Side-chain replacements in an antibody Fv directed at the Prp31 Nop domain

The starting design is an antibody Fv set against several helices and nearby loops in the Nop domain of the Arabidopsis thaliana U4/U6 small nuclear ribonucleoprotein Prp31 homolog.

Target sequence: IAPNLSAIVGSAVAAKLMGTAGGLSALAKMPACNVQVLGHKRKNLAGFSSATSQSRVGYLEQTEIYQSTPPGLQARAGRLVAAKSTLAARVDATRGDPLGISGKAFREEIRKKIEKWQE

Starting design: VH: EVQLVQSGAEVKKPGESLKISCKGSGYLFPYSAIGWVRQMPGKGLEWMGIIFWYDSLTRYSPSFQGQVTISADKSITTAYLQWSSLKASDTAMYYCARGEEYDELEFEHWGQGTLVTVSS VL: DIVMTQTPLSSPVTLGQPASISCRSSQSDSLLSGLGGYYWLQQRPGQPPRLLIYEVSIRASGVPDRFSGSGAGTDFTLKISRVEAEDVGVYYCMQSLGELLTFGGGTKVEIK

Here is the predicted structure of the unmutated complex.
């Protein structure tokens, strides 16, 4: 498990991110903008309109932090969550904080920044 | 107050190696990033690459991948830019810049620049 | 690769008059265009660059309110409402996408 990443995005989203990236180490090496697009639906009409659902939303957009953010700030919040999630994944990949304290601090920093943007 | 102090001007010949430094002082977070920028004489700014302080992860502009090495020594809060074999076209001013936190990558703190002259 | 195109290349301005600098990003992918940050830098003669504007329109610490940024999509503008002597220098836009930074070619502001 990735305790610092999970502290930001939750265990379910953390699992989706790691699964799609090919593991924690692969996720930790991704630029933040690549993490932000994981799980996004790609518009592709050729052959992919088969019975398989293509309506996935981005995994970071499924987080509590993102969904609790006012719509006008969600794009900015998404970038912030992606950047801190990438950092948290790198902390987890190096085993830098097995208790998840850094990840909890990153989550709190995200909340405080979003609150400050609304003032 | 954050300060970035770069090493002094260098005059070199083609084929020589060089390592220039950017020492940070004052306010440094473990989650800072140090970027390097080239400015050729009379030209604009060019992004070279970045190093993330926490784990020394580096990312290079495609134009500079394989051309330079970016590294850091956290014990003395210093980042480095290094050439194994200088070319005359490496003559330029080189700046380092420090970003606060990944998510902003806003470089509010810049070094004074290091002039590198490579001539036969 | 992303190209940041600035206009004009040179902006000679009478002291006290406004200046306006435009920047256009070549990034047209609608998914990726929403992920990037947009910035303006100032480089006075003989000095290192200085951050003026980030997040399109937010002034950096210590930047006077005569500087303003605006923009949407791929088009961005820096305005100086009343140019002062210390505003002489070269101004660069910059886009950050995935920790890859791209500078515009620069606009020289000078007093005529």
């Amino acid at each position: 498990i990735a305790p610092n990443l999970s502290a930001i995005v939750g265990s379910a989203v953390a699992a989706k991110l790691m699964g799609t990236a090919g593991g924690l180490s692969a996720l930790a090496k991704m630029p933040a903008c690549n993490v932000q697009v994981l799980g996004h639906k790609r518009k592709n009409l050729a052959g992919f309109s088969s019975a398989t659902s293509q309506s996935r939303v981005g995994y970071l957009e499924q987080t509590e932090i993102y969904q609790s953010t006012p719509p006008g700030l969600q794009a900015r919040a998404g970038r912030l969550v992606a950047a801190k999630s990438t950092l948290a994944a790198r902390v987890d990949a190096t085993r830098g904080d097995p208790l998840g304290i850094s990840g909890k601090a990153f989550r709190e920093e995200i909340r405080k920044k979003i609150e400050k943007w609304q003032e | 107050e954050v300060q970035l102090v770069q090493s002094g001007a260098e005059v070199k010949k083609p084929g020589e190696s060089l390592k220039i430094s950017c020492k940070g002082s004052g306010y440094l977070f473990p989650y800072s990033a140090i970027g390097w920028v080239r400015q050729m004489p009379g030209k604009g700014l060019e992004w070279m690459g970045i190093i993330f302080w926490y784990d020394s992860l580096t990312r290079y502009s495609p134009s500079f991948q394989g051309q330079v090495t970016i590294s850091a020594d956290k014990s003395i809060t210093t980042a480095y830019l290094q050439w194994s074999s200088l070319k005359a076209s490496d003559t330029a001013m080189y700046y380092c810049a420090r970003g606060e936190e990944y998510d902003e990558l806003e470089f509010e703190h810049w070094g004074q620049g290091t002039l590198v002259t490579v001539s036969s | 690769d992303i190209v940041m195109t600035q206009t004009p290349l040179s902006s000679p301005v009478t002291l006290g008059q406004p200046a306006s600098i435009s920047c256009r990003s070549s990034q047209s992918d609608s998914l990726l265009s929403g992920l990037g940050g947009y910035y303006w830098l100032q480089q006075r003669p003989g000095q290192p660059p200085r951050l003026l504007i980030y997040e399109v329109s937010i002034r950096a610490s210590g930047v006077p309110d005569r500087f303003s940024g605006s923009g949407a999509g791929t088009d961005f503008t820096l305005k100086i409402s009343r140019v002062e002597a210390e505003d002489v220098g070269v101004y660069y836009c910059m886009q950050s996408l995935g920790e890859l930074l791209t500078f515009g070619g620069g606009t020289k502001v000078e007093i005529k």

All structures and binding outcomes here come from computed models of the complex, not from measurement. Numbering is sequential along each chain.

VH Tyr31, Tyr54 and Tyr102 cover a hydrophobic patch around target Leu87 and Val91. Acidic side chains meet the surrounding positive charges: VH Asp55 pairs with target Arg90, the acids of CDR-H3 with target Lys84 and Lys113, and VL Glu55 with target Arg76 and Arg79. VL leucines rest on target Cys33, Gln36 and His40. Each step modifies the best design so far, called the template.

1. Aspartate in place of VH Glu101, in CDR-H3, is predicted to bind about as well. The shorter acid keeps the salt bridges to target Lys84 and Lys113 and stays near the like charge of target Glu109, so the electrostatics seem little altered. The template stands.

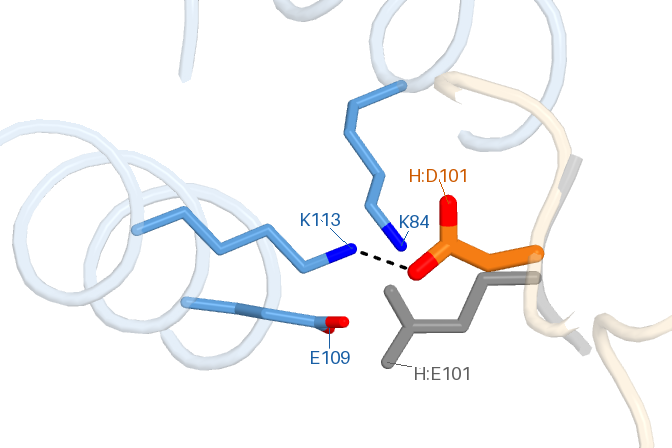
Aspartate in place of VH Glu101 near target Lys84, Glu109 and Lys113, with the old side chain gray, the new one orange and target residues blue. Each close-up shows one of several predicted models, with close polar atoms joined by dashes; a bond that most other predictions lack is treated as absent in the text.

2. With tryptophan in place of VL Gly34, in CDR-L1, predicted binding is essentially unchanged. The indole lies against target Ala51, Ser53 and Ala75, but the glycine's backbone hydrogen bond to target Arg79 disappears. Gain and loss may cancel, and glycine stays.

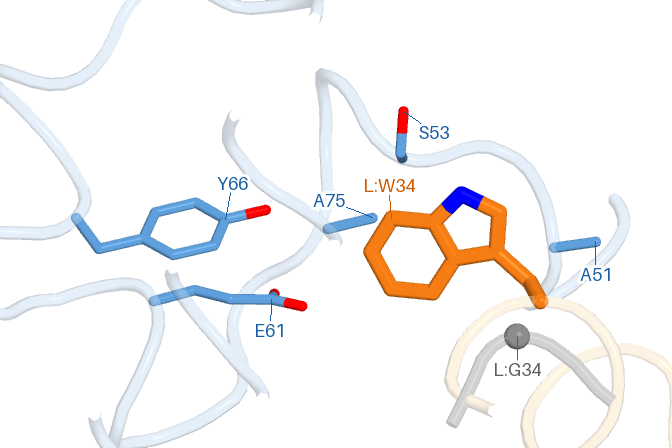
Tryptophan in place of VL Gly34, with target Ala51, Ser53 and Ala75.

3. Leucine in place of VH Arg59, in CDR-H2, is predicted to bind far more weakly. Arginine donates hydrogen bonds to the backbone of target Lys29 and Met30 and leans on target Pro31. A leucine side chain cannot make such bonds, which may be why the variant has no reliable placement. Arginine is retained.

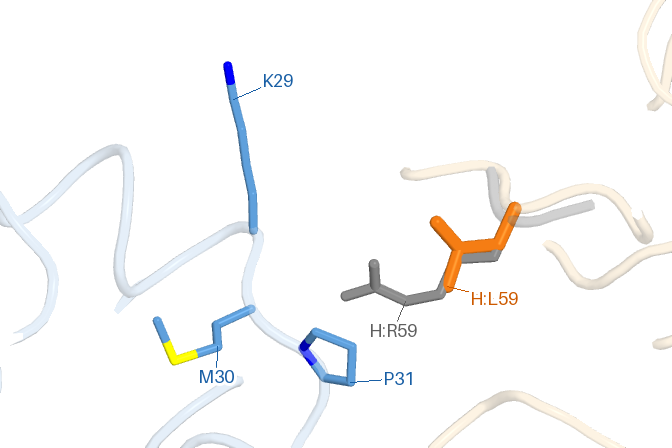
Leucine in place of VH Arg59, with target Lys29, Met30 and Pro31.

4. Given aspartate in place of VL Gly36, in CDR-L1, the Fv is predicted to bind better and becomes the template. Like the glycine, the aspartate only grazes target Arg79, though its charge suits that neighbor. The benefit may be indirect: the Fv shifts, VL Asp29 pairs with target Arg42, and VL Leu32 meets target Cys33 and Val37, while hydrogen bonds to target Arg79 and Arg90 are lost.

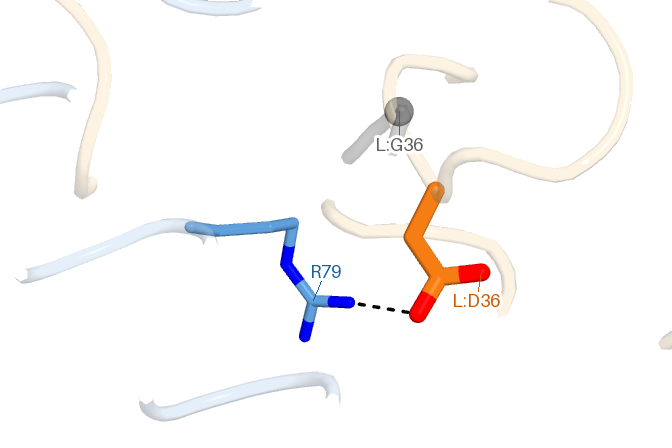
Aspartate in place of VL Gly36, beside target Arg79.

5. Asparagine in place of VH Tyr54, in CDR-H2, is predicted to bind much worse. The tyrosine rests on target Val91 and hydrogen-bonds to target Thr94. A small amide probably lacks the reach and surface to substitute, and no convincing complex emerges. The template keeps tyrosine.

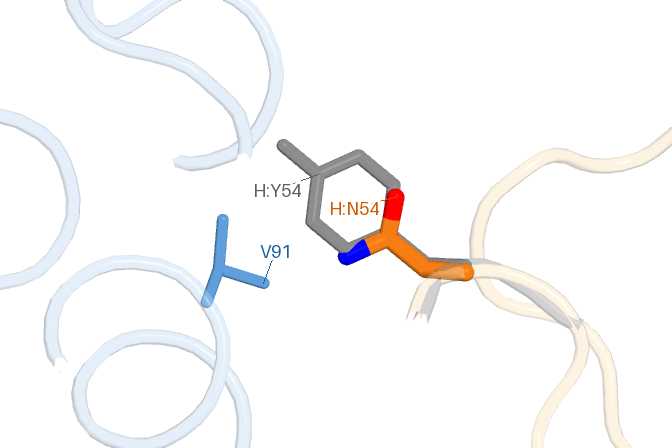
Asparagine in place of VH Tyr54 near target Val91, with the old binder laid onto the new pose.

6. Phenylalanine in place of VH Leu57, together with tyrosine in place of VL Leu97, is predicted to bind more weakly. Both leucines make only marginal contact. The phenylalanine, in CDR-H2, presses on target Arg90, and the tyrosine, in CDR-L3, covers target Cys33 and hydrogen-bonds to target Asn34. However, the Fv moves, parting VH Tyr31 from target Leu87 and breaking the bond from VH Arg59 to target Lys29. These losses may outweigh the gains, and the pair is dropped.

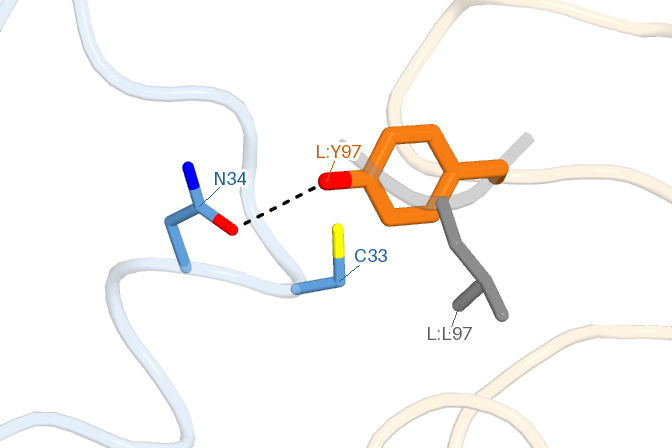
Tyrosine in place of VL Leu97, with target Cys33 and Asn34.

7. With glutamine in place of VL Asp29, in CDR-L1, the Fv is predicted to bind far worse. A neutral amide cannot keep the salt bridge to target Arg42, and the model no longer places the Fv with confidence. The lost charge may contribute, though it need not be the whole cause. Aspartate stays.

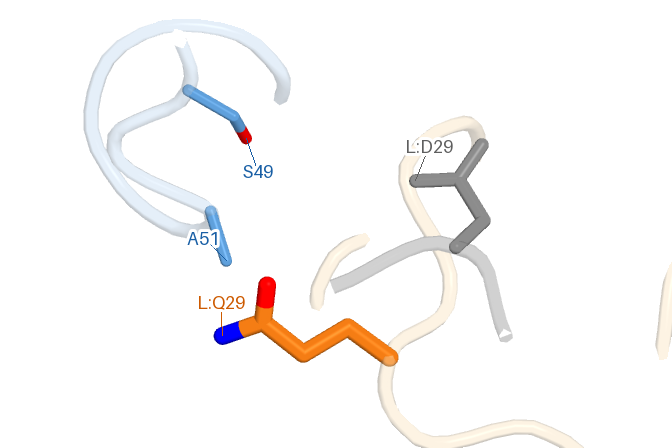
Glutamine in place of VL Asp29 near target Ser49 and Ala51, with the old binder laid onto the new pose.

8. A variant with phenylalanine in place of VH Leu105 and isoleucine in place of VL Leu32 is predicted to bind worse. Neither side chain at the CDR-H3 position holds a steady target contact. In CDR-L1, the β-branched isoleucine keeps target Val37 but loses Cys33, and in the shifted complex VH Asp55 no longer pairs with target Arg90. Either replacement could be responsible, and neither is kept.

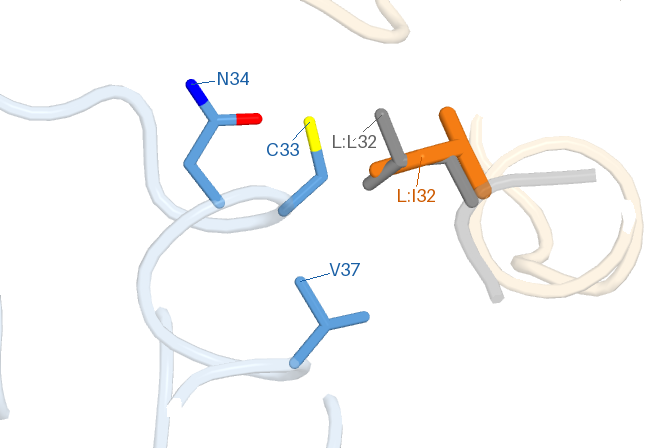
Isoleucine in place of VL Leu32, with target Cys33, Asn34 and Val37.

9. Glutamine in place of VH Asp55, in CDR-H2, is predicted to bind much more weakly. The aspartate forms a salt bridge with target Arg90, whereas the longer, uncharged glutamine leaves the binding mode uncertain. The charge pair plausibly anchors this loop, and it remains in the template.

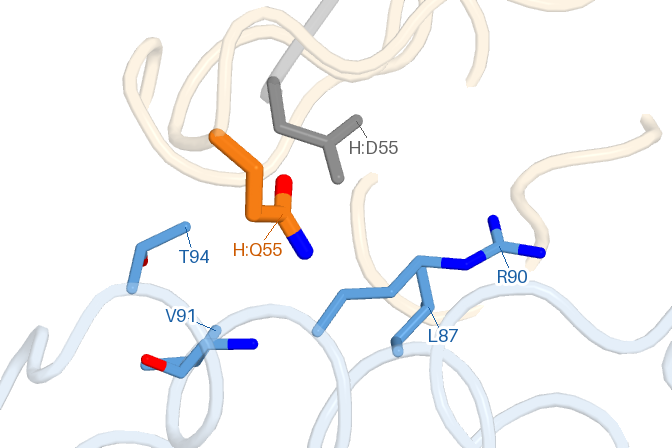
Glutamine in place of VH Asp55, with target Leu87, Arg90, Val91 and Thr94.

10. On its own, phenylalanine in place of VH Leu57 is predicted to bind slightly more tightly. Leucine merely brushes target Lys29 and Arg90, while the ring lies against that arginine, a common partner for aromatic faces. As the Fv adjusts, VH Tyr54 gains contact with target Leu87 and a hydrogen bond to target Ser102. This becomes the template, and it suggests that the setback in step 6 involves VL Tyr97.

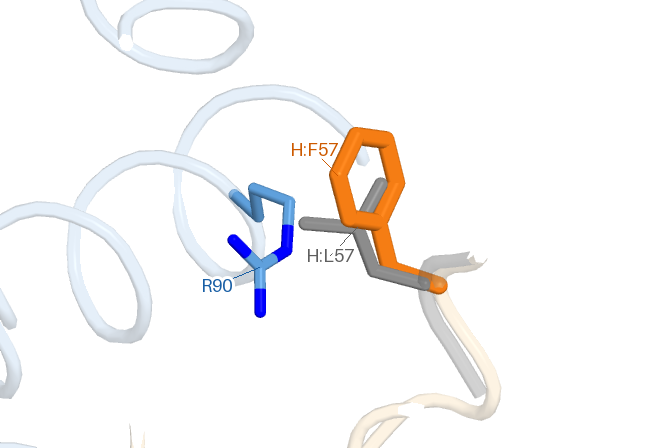
Phenylalanine in place of VH Leu57 near target Arg90, with the old binder laid onto the new pose.

11. Tyrosine in place of VH Glu104 and aspartate in place of VL Glu99 leave predicted binding about level. In CDR-H3, tyrosine turns a glancing contact with target Ala83 into packing and a hydrogen bond to its backbone. In CDR-L3, the shorter acid draws back from target Pro31. The effects may offset each other, and the template is unchanged.

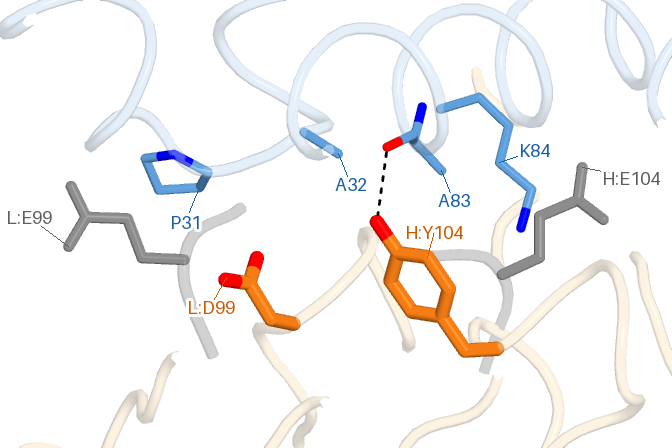
Tyrosine in place of VH Glu104 and aspartate in place of VL Glu99 near target Pro31, Ala32, Ala83 and Lys84, with the old binder laid onto the new pose.

12. With aspartate in place of both VH Leu28 and VH Glu101, the Fv is predicted to bind much as before. VH position 28, in CDR-H1, has no lasting target contact either way. VH Asp101 forms salt bridges with target Lys84 and Lys113, which the glutamate now scarcely reaches. The contacts do not explain why this brings no gain, and the pair is set aside.

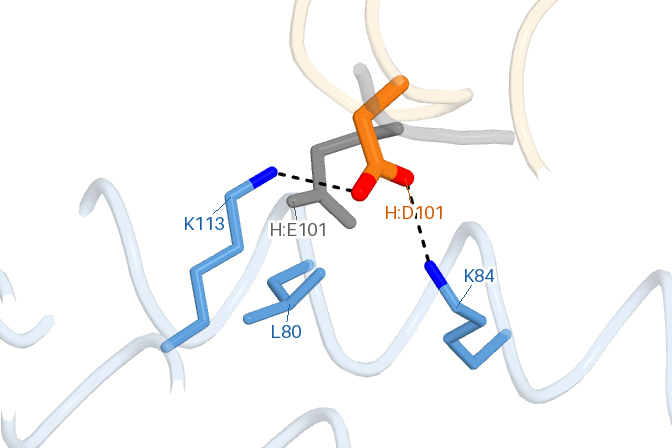
Aspartate in place of VH Glu101, with target Leu80, Lys84 and Lys113.

13. Aspartate in place of VH Glu101, combined with leucine in place of VL Gly37, is predicted to bind more tightly, and both enter the template. The aspartate only skims target Ala83 and Lys84. The leucine, in CDR-L1, keeps the glycine's faint contact with target Arg79 and also brushes target Cys33. Elsewhere, VL Glu99 gains a hydrogen bond to the backbone of target Ala32, and VL Glu55 loses its salt bridge to target Arg76. Steps 1 and 12 hint that the aspartate is insufficient alone, but the leucine is untested by itself, so the credit belongs to the pair.

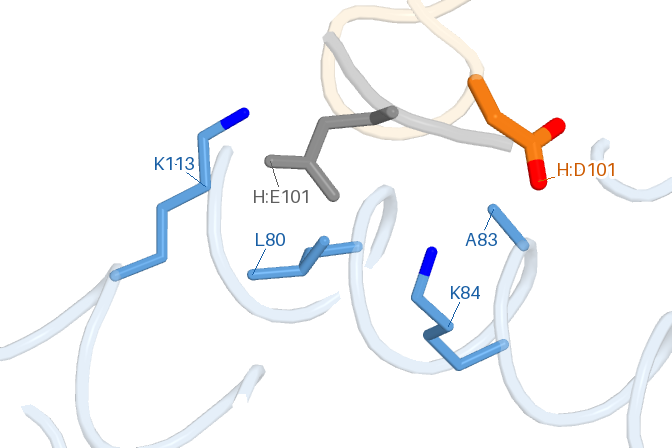
Aspartate in place of VH Glu101, with target Leu80, Ala83, Lys84 and Lys113.

14. Serine in place of VL Asp29, with phenylalanine in place of VL Leu97, is predicted to bind about equally well. Serine gives up the salt bridge to target Arg42, and phenylalanine sits more loosely on target Cys33. The Fv shifts, bringing VH Tyr102 onto target Ala32, Arg79 and Ala83, which may compensate. Despite step 7, the salt bridge appears dispensable in this setting. The template stands.

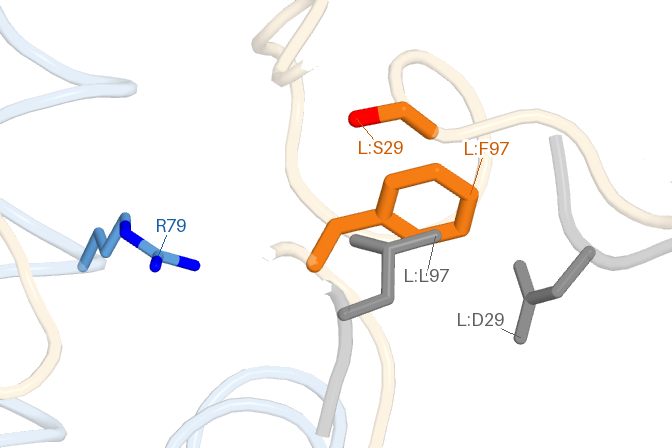
Serine in place of VL Asp29 and phenylalanine in place of VL Leu97, shown with target Arg79 and the old binder laid onto the new pose.

The best design is that of step 13, carrying VH Phe57 and Asp101 and VL Asp36 and Leu37. It is predicted to bind far better than the starting design, with moderate confidence in the modelled interface.

Final design: VH: EVQLVQSGAEVKKPGESLKISCKGSGYLFPYSAIGWVRQMPGKGLEWMGIIFWYDSFTRYSPSFQGQVTISADKSITTAYLQWSSLKASDTAMYYCARGEDYDELEFEHWGQGTLVTVSS VL: DIVMTQTPLSSPVTLGQPASISCRSSQSDSLLSGLDLYYWLQQRPGQPPRLLIYEVSIRASGVPDRFSGSGAGTDFTLKISRVEAEDVGVYYCMQSLGELLTFGGGTKVEIK

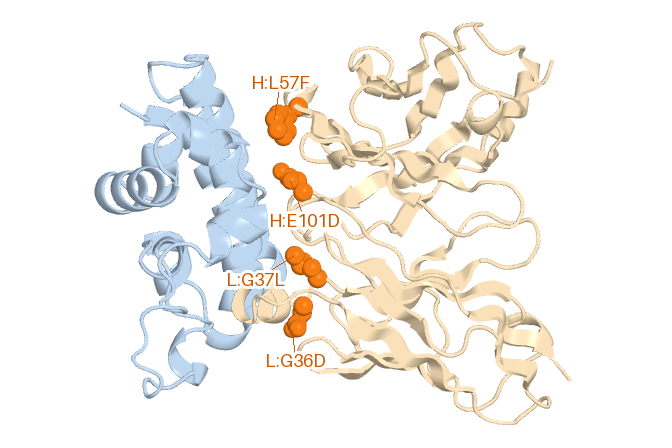
The whole final complex, with the target pale blue, the binder pale orange and the side chains that differ from the start as orange spheres.

Against this target, the predictions favor acids facing the basic residues and nonpolar surface between them. Target Arg90 is best met by an acid at VH 55 and, with slight benefit, an aromatic ring at VH 57. VH Tyr31 and Tyr54 cover target Leu87 and Phe106, VH Arg59 bonds to the backbone of target Lys29, and VH Asp103 pairs with target Lys113. VL Leu31, Leu32 and Leu35 surround target Val37, while VL Asp29 and Glu55 meet target Arg42 and Arg79, respectively. The models also favor VL Asp36, and VL Leu37 together with VH Asp101, although these make little direct contact.

The predictions argue against a small amide at VH 54, leucine at VH 59, and glutamine at VH 55 or VL 29. They also give little reason to add bulky rings whose new contacts come at the cost of existing ones.